# A nanobody against O-acetyl-ADP-ribose deacetylase

A histidine on a loop of O-acetyl-ADP-ribose deacetylase marks this site, with the starting nanobody's CDR2 gathered around its ring. All structures and binding changes here are computed predictions, not measurements.

Target sequence: MSKIQIDLGDITRLDCDAIVNAANKTLLGGGGVDGAIHRAAGHELLNECRTLGGCNTGEAKITKGYKLKAKYVIHTVGPIYSGKDSDATNLANCYKNSLDLAKKYDVHSIAFPAISTGVYHYPLEDATKIAIATVDTWLKNNSDYDMTIIYSCFDTKTYNMYKAYLKL

Starting nanobody: EVQLVESGGGVVQPGGSLRLSCAASGFTFSKVGMYWYRQAAGIERELIASIIKSGSTKYVDSVKGRFTISRDNSENTMYLQMNSLRAEDTGLYYCAAALPISDDDDDLYWGQGTLVTVSS

This is the structural model for those sequences.
């Protein structure tokens, strides 16, 4: 039976099958959650990322978790917010494509950060609605597959936003 | 024609300050999100600060509290006030504009960059 949870804390410490990295198109590290994941996983993560040839906005790629508790890292590239219609489609695709990869690799628990809501500046409320709607649609379309979804929020503003849109 | 022209780079001692400017033309500045990127030698460009049309700002952790992004819509100019500069802040600083003129999600317009060197 699929399950949805919210976590307030550090995604790099989660003991789940996969954590999602809000990456940039190079996949070679950066600031924010990307930097935290690379530091926690160790340098072997960067070495594997070099072999992937980057990642387009809305797409996802998978690596081992190395020193993380999670078995895998799923790297996805959210849109830099511009107000274009494609921003919403690309953000939704981050969640959909990450879940498809997770299923392919027999992942039964996956943690998502709030993708694009940091320096990429996607409005938090809009991004939260997209994340929840996309994940709910995926779970409905994959009802024969048990998946635990963890929305990992690093601050109380994000946590409260997700809480408000999950189970009113 | 879209143009972004950075200025204000230079050589500064650690702990010092610089103010970068990005003069924009060829689009409705007040309706566009604006971004500062930094590129150190041998490293990919890193998005470090953003300011959207409402004036809301965001920063990466490495510059938060030291750098301030701002915009003056009457002058079509974005700024980056950089305080407490460190050697690791050395690099080429680019402004970028996210123009909502196509469905292509990679349509950022870039300036030529301005060099900041922090050395003792």
């Amino acid at each position: 039976m699929s399950k949805i949870q919210i976590d307030l804390g550090d995604i790099t410490r989660l003991d789940c099958d996969a954590i999602v990295n809000a990456a940039n198109k190079t996949l070679l590290g950066g600031g924010g959650v990307d930097g935290a994941i690379h530091r926690a996983a160790g340098h072997e993560l960067l070495n594997e990322c070099r072999t992937l040839g980057g990642c387009n906005t809305g797409e996802a790629k998978i690596t081992k978790g190395y020193k993380l508790k999670a078995k895998y890292v799923i790297h996805t590239v959210g849109p830099i917010y511009s107000g274009k219609d494609s921003d919403a489609t690309n953000l939704a695709n981050c969640y959909k494509n990450s879940l498809d990869l997770a299923k392919k690799y027999d992942v039964h628990s996956i943690a998502f950060p709030a993708i694009s809501t940091g320096v990429y500046h996607y409005p938090l409320e809009d991004a939260t609605k997209i994340a929840i709607a996309t994940v709910d649609t995926w779970l409905k379309n994959n009802s024969d597959y048990d998946m635990t979804i963890i929305y990992s929020c690093f601050d109380t503003k994000t946590y409260n936003m997700y809480k408000a849109y999950l189970k009113l | 024609e879209v143009q972004l022209v950075e200025s204000g780079g230079g050589v500064v001692q650690p702990g010092g300050s610089l103010r970068l400017s990005c003069a924009a033309s060829g689009f409705t500045f007040s309706k566009v999100g604006m971004y500062w990127y930094r590129q150190a030698a041998g490293i990919e460009r890193e998005l470090i600060a953003s300011i959207i049309k409402s004036g809301s700002t965001k920063y990466v952790d490495s510059v938060k509290g030291r750098f301030t992004i701002s915009r003056d819509n009457s002058e079509n100019t974005m700024y980056l006030q950089m305080n407490s500069l460190r050697a690791e802040d050395t690099g080429l600083y680019y402004c970028a504009a996210a123009l909502p003129i196509s469905d292509d999600d990679d349509d950022l317009y870039w300036g030529q960059g301005t060099l900041v060197t922090v050395s003792s």

Numbering is sequential along each chain. The binder's Ser50 and Ser56 hydrogen bond to that histidine, His121, while Ile52 and Lys58 lie against it. Framework residues Leu47 and Val60 cover the target's Val119, and an aspartate-rich CDR3 reaches toward its Lys25, Ser86 and Asn90. Each round applies replacements to the running best.

## CDR3 near the target's Lys84

Round 1 is S102G/D107E. The binder's Ser102 grazes the target's Lys84, and Asp107 has no lasting contact. If this pair is applied, predicted binding goes down, so the starting design stays. No reliable pose emerges. Glycine may loosen the loop, but the two effects cannot be separated.

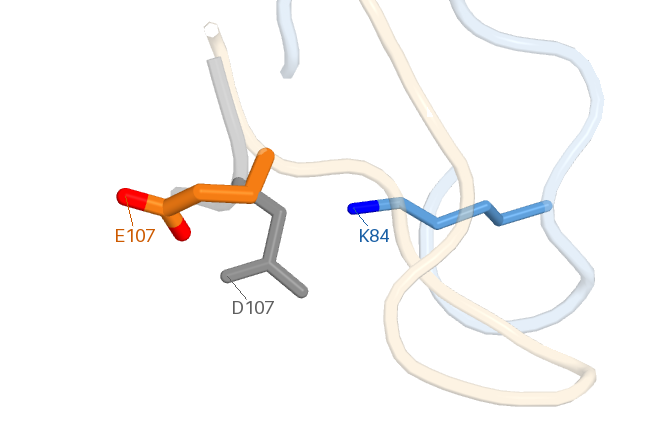
D107E overlaid on the earlier pose near the target's Lys84, with the old side chain gray, the new one orange and the target's residues blue. In every panel, a dashed line is a polar contact in that particular model; some don't hold up in repeat predictions, and the text doesn't count them.

Round 2 changes the same serine beside Lys84 alone, as S102D. Set against the running best, the variant is a stronger predicted binder and is carried forward. Asp102 lightly touches the target's Lys84 and Ser86, and attraction between carboxylate and lysine plausibly explains the gain.

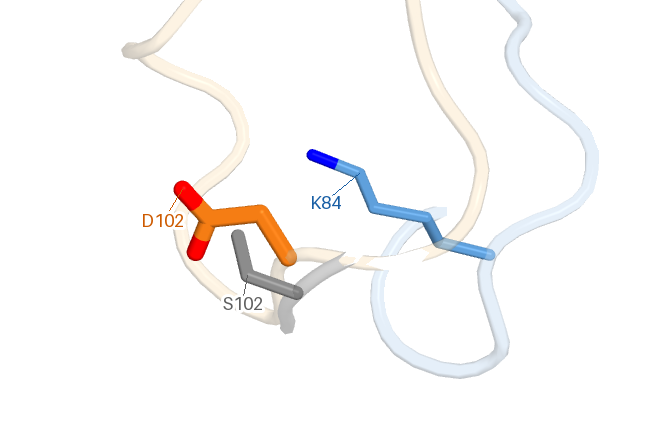
S102D beside the target's Lys84.

Round 3 is L99I/D105P. Leu99 brushes the target's Ser82 and Lys84, while Asp105 now skims its Thr57 and Lys84. Under these replacements, modelled affinity moves sharply downward. The binder's placement becomes uncertain, perhaps because proline and branched isoleucine both restrict the backbone.

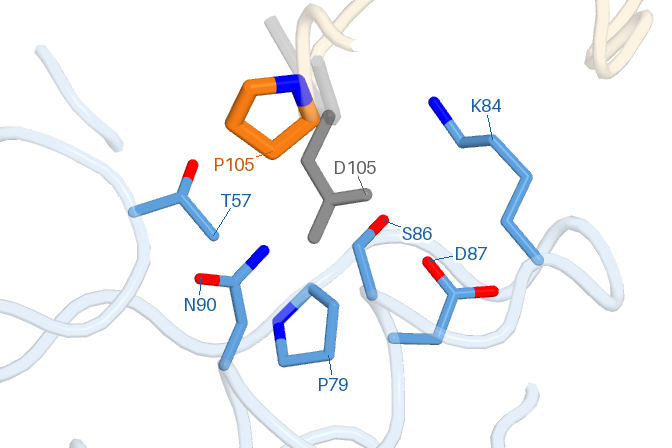
D105P among the target's Thr57, Lys84, Ser86 and Asn90.

Round 4, D104W, replaces an aspartate with no steady partner on the target. With it in place, the binder is predicted to underperform the running best by a wide margin. No new contacts can be trusted. In this version of CDR3, the bulky indole may be unable to reach a suitable surface.

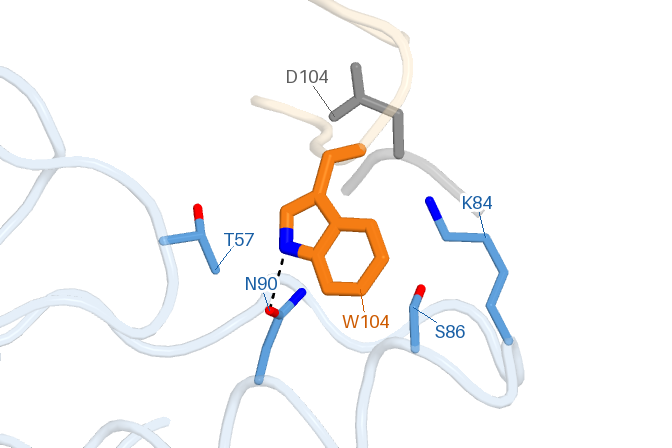
D104W with the target's Thr57, Lys84, Ser86 and Asn90.

Round 5 combines K53P/A98L/I101G/D107E. Ala98 rests on the target's Ser82 and Ile101 grazes its Lys84, while Lys53 in CDR2 and Asp107 hold no contact. Should these replacements be made, recognition is expected to deteriorate severely. No pose settles. Altered backbone flexibility or crowding at position 98 could be responsible.

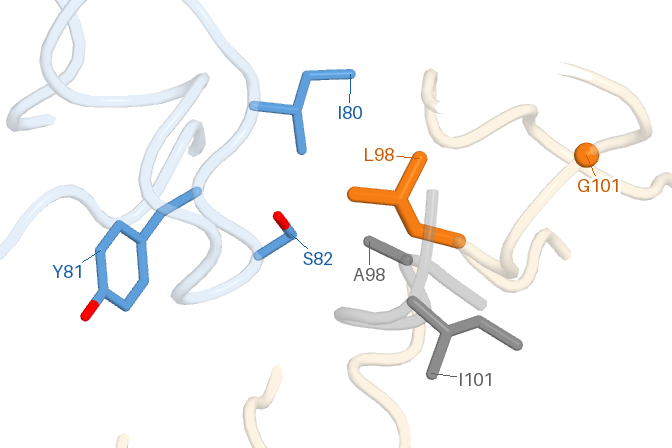
A98L and I101G near the target's Ile80, Tyr81 and Ser82.

## CDR3 near the target's Lys25

Round 6 is I51L/P100Y/D103N/D106N. Ile51 in CDR2 brushes the target's His121, and Pro100 skims its Ser82 to Lys84 stretch. Asp103 hydrogen bonds through its backbone to the target's Ser86, and Asp106 forms a salt bridge with Lys25 and a hydrogen bond with Thr57. The predicted consequence is greatly weakened binding, without a dependable pose. Asparagine cannot keep the salt bridge, though any of the replacements may contribute.

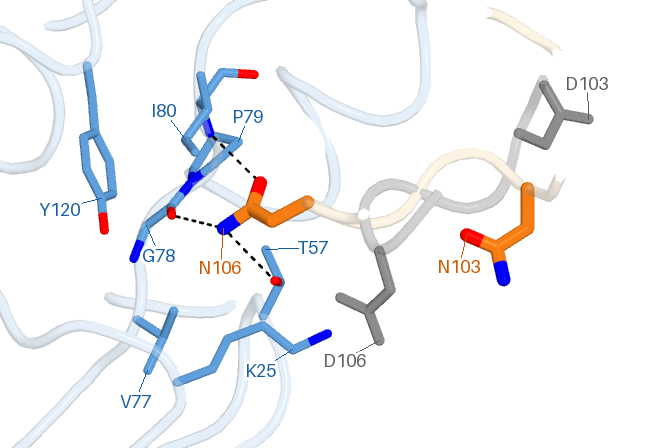
D106N and D103N with target residues including Lys25, Thr57 and Ile80.

Round 7, P100Y/D106H, again replaces the lightly touching proline and the aspartate paired with the target's Lys25. If it is applied, computed binding drops steeply, and the complex is poorly defined. Losing proline's rigidity or aspartate's charge may unsettle this loop arrangement.

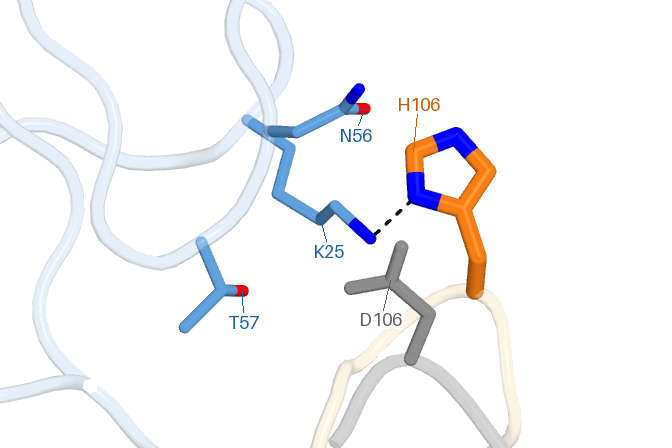
D106H beside the target's Lys25, Asn56 and Thr57.

Round 8 is I101V/D102S/D106N/D107E. Ile101 and Asp102 graze the target's Lys84, Asp102 also its Ser86, Asp106 pairs with its Lys25, and Asp107 is free. Against the running best, this is a far weaker predicted binder, with no credible pose. It undoes round 2 and removes the salt bridge, probably with nothing to compensate.

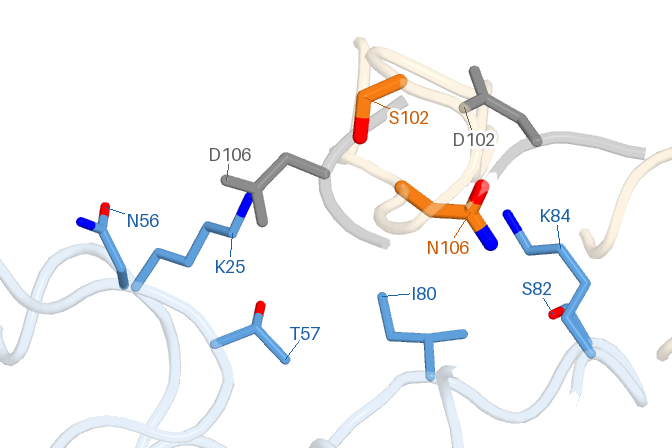
D106N and D102S with the target's Lys25, Thr57, Ser82 and Lys84.

## CDR3 along the target's Ile80 to Thr89

Round 9, A98M, lengthens the small side chain resting on the target's Ser82. Under this replacement, predicted affinity falls a long way. The contacts are unresolved, but methionine may not fit while the rest of CDR3 stays as it is.

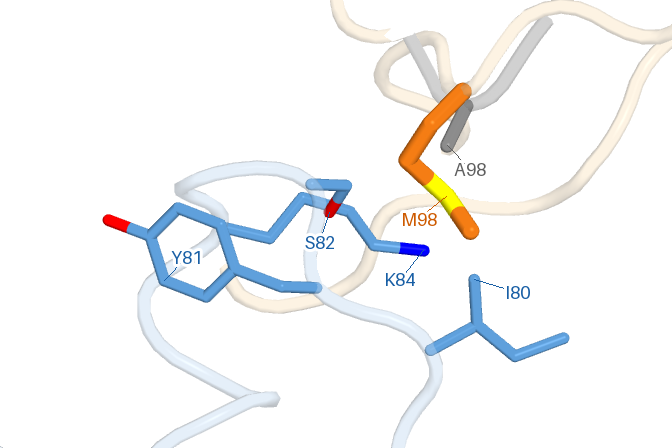
A98M overlaid on the earlier pose, by the target's Ile80, Tyr81, Ser82 and Lys84.

Round 10 is A98M/D103S/D104W/D106S. Beforehand, Ala98 meets the target's Ser82, Asp103 its Ser86, and Asp106 its Lys25 and Thr57, while Asp104 has no partner. With this set in place, the binder is predicted to outperform the running best, and it takes over.

Met98 lies against the target's Ile80 and Ser82. Trp104 covers its helical residues Asp85, Ser86 and Thr89, and hydrogen bonds through the backbone to Ser86. Pro100 now presses on the target's Lys84, the new serines touch only lightly, and the Lys25 salt bridge is gone. Since A98M and D104W each fare badly alone, the gain depends on the combination. The serines may let the loop rearrange so that both large side chains find room.

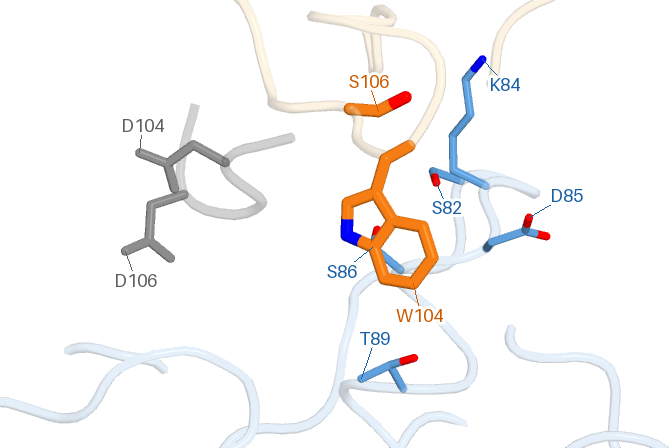
D104W and D106S, with the old binder overlaid on the new pose, by the target's Ser82, Lys84, Asp85, Ser86 and Thr89.

Round 11, S103T, adds a methyl group to a serine that grazes the target's Lys84. Should it be made, recognition is expected to continue essentially unaltered, and Ser103 stays. Threonine makes the same faint contact, suggesting that the methyl has little to touch.

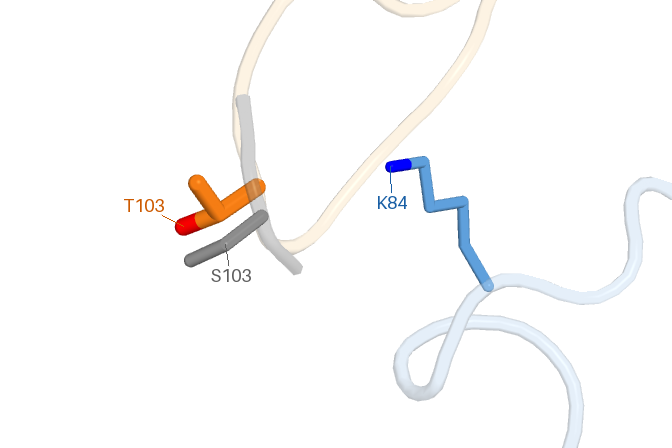
S103T beside the target's Lys84.

## CDR2 and the target's His121 loop

Round 12 is K58H. Lys58 hydrogen bonds to the backbone of the target's Thr117 and lies along Gly118 and His121. The modelled consequence is much weaker binding, with no trustworthy pose. Histidine probably lacks the reach and flexibility to make lysine's backbone bond.

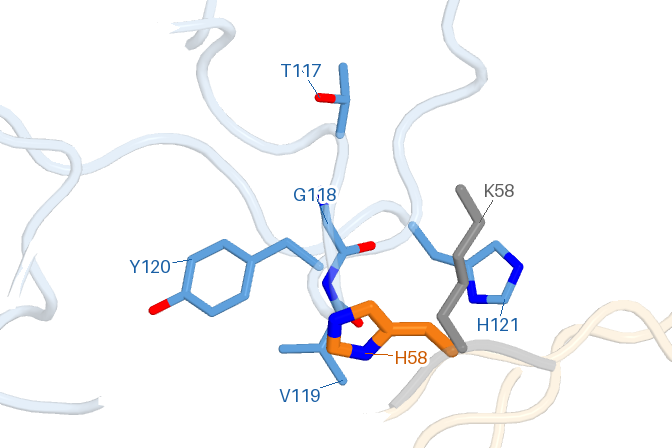
K58H overlaid on the earlier pose, against the target's Thr117 to His121 loop.

Round 13, S50G, replaces a serine that hydrogen bonds to the target's His121 and the backbone of its Val119. If it is applied, predicted binding goes down heavily. The binder cannot be placed reliably, likely because glycine lacks the hydroxyl that holds this loop.

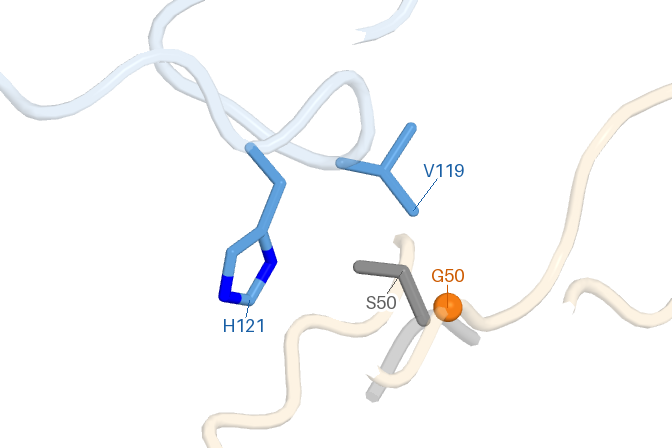
S50G with the target's Val119 and His121.

## Around the target's Ser82 and Val119

Round 14, S106E, alters a CDR3 serine that skims the target's Ser82 and Lys84. Compared with the running best, the variant is a much weaker predicted binder and has no settled pose. Such faint contacts do not explain the loss, though a long acidic side chain may disturb the rearranged loop.

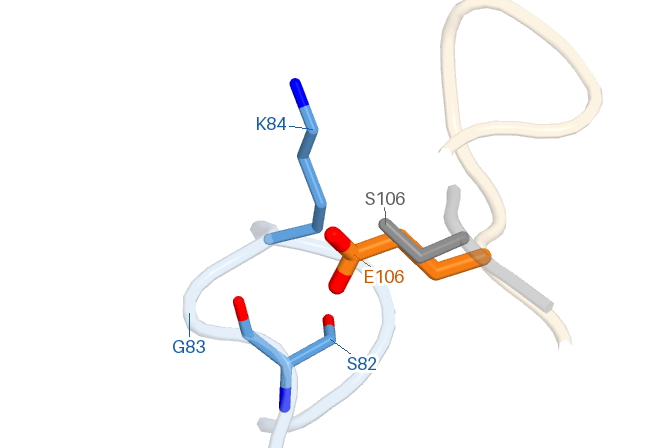
S106E overlaid on the earlier pose, near the target's Ser82, Gly83 and Lys84.

Round 15 is Y35V/I52N. Tyr35 in CDR1 leans on the target's Ile80 and hydrogen bonds to the Tyr81 backbone, while Ile52 in CDR2 covers His121. Under this pair, computed affinity moves far downward, and the pose is uncertain. Valine lacks tyrosine's ring and hydroxyl, and asparagine makes a nonpolar contact polar, so either could account for the loss.

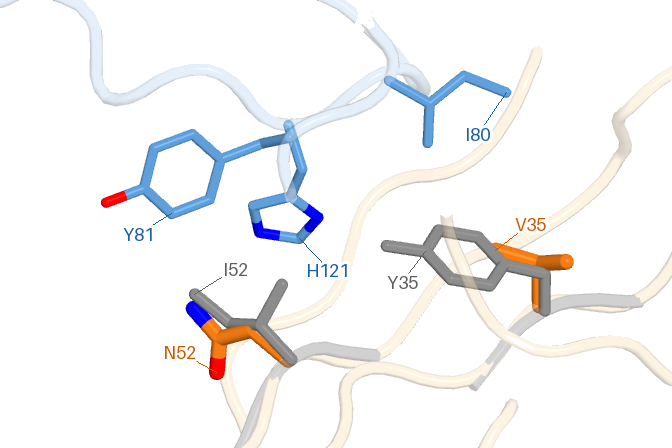
Y35V/I52N overlaid on the earlier pose, with the target's Ile80, Tyr81 and His121.

Round 16 is Y59M/D107E. Tyr59 in CDR2 brushes the target's Val119, and Asp107 in CDR3 has no stable contact. With both replacements in place, the binder is predicted to outperform the running best, and both are kept. Met59 still only brushes Val119 and Glu107 remains free, so the contacts do not explain the gain.

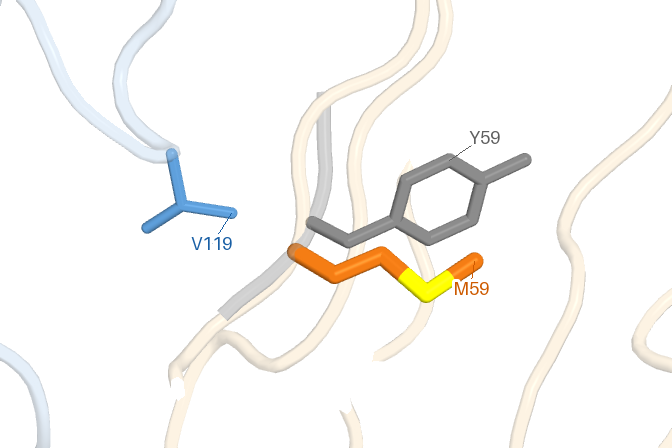
Y59M beside the target's Val119.

## The whole interface

The overall best design carries Y59M/A98M/S102D/D103S/D104W/D106S/D107E. It is predicted to bind far better than the start, with a confidently modelled interface.

Final nanobody: EVQLVESGGGVVQPGGSLRLSCAASGFTFSKVGMYWYRQAAGIERELIASIIKSGSTKMVDSVKGRFTISRDNSENTMYLQMNSLRAEDTGLYYCAAMLPIDSWDSELYWGQGTLVTVSS

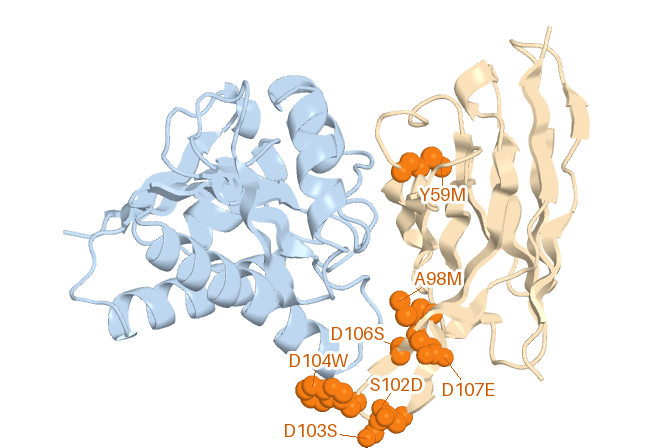
The final complex, with the target pale blue, the binder pale orange and the side chains that differ from the start as orange spheres.

At the target's His121 loop, the predictions favor a small hydroxyl at binder position 50 and a long hydrogen bond donor, lysine, at 58. Ser56, Leu47 and Val60 complete that patch but are untested. Aromatic Tyr35 on the target's Ile80 and nonpolar Ile52 on its His121 appear worth keeping, although they are tested only together.

Along the target's Ile80 to Thr89, the predictions favor Met98 and Trp104 installed together with small polar residues at binder positions 103 and 106, with serine or threonine serving at 103. Position 102 prefers aspartate to serine near the target's Lys84. Pro100 rests on that lysine, and Asp105 hydrogen bonds to the target's Ser86.

The predictions argue against shortening the side chains that bond to the His121 loop, placing glutamate at 106, and adding either large CDR3 residue alone. The salt bridge to the target's Lys25 appears dispensable when CDR3 gains other contacts in exchange.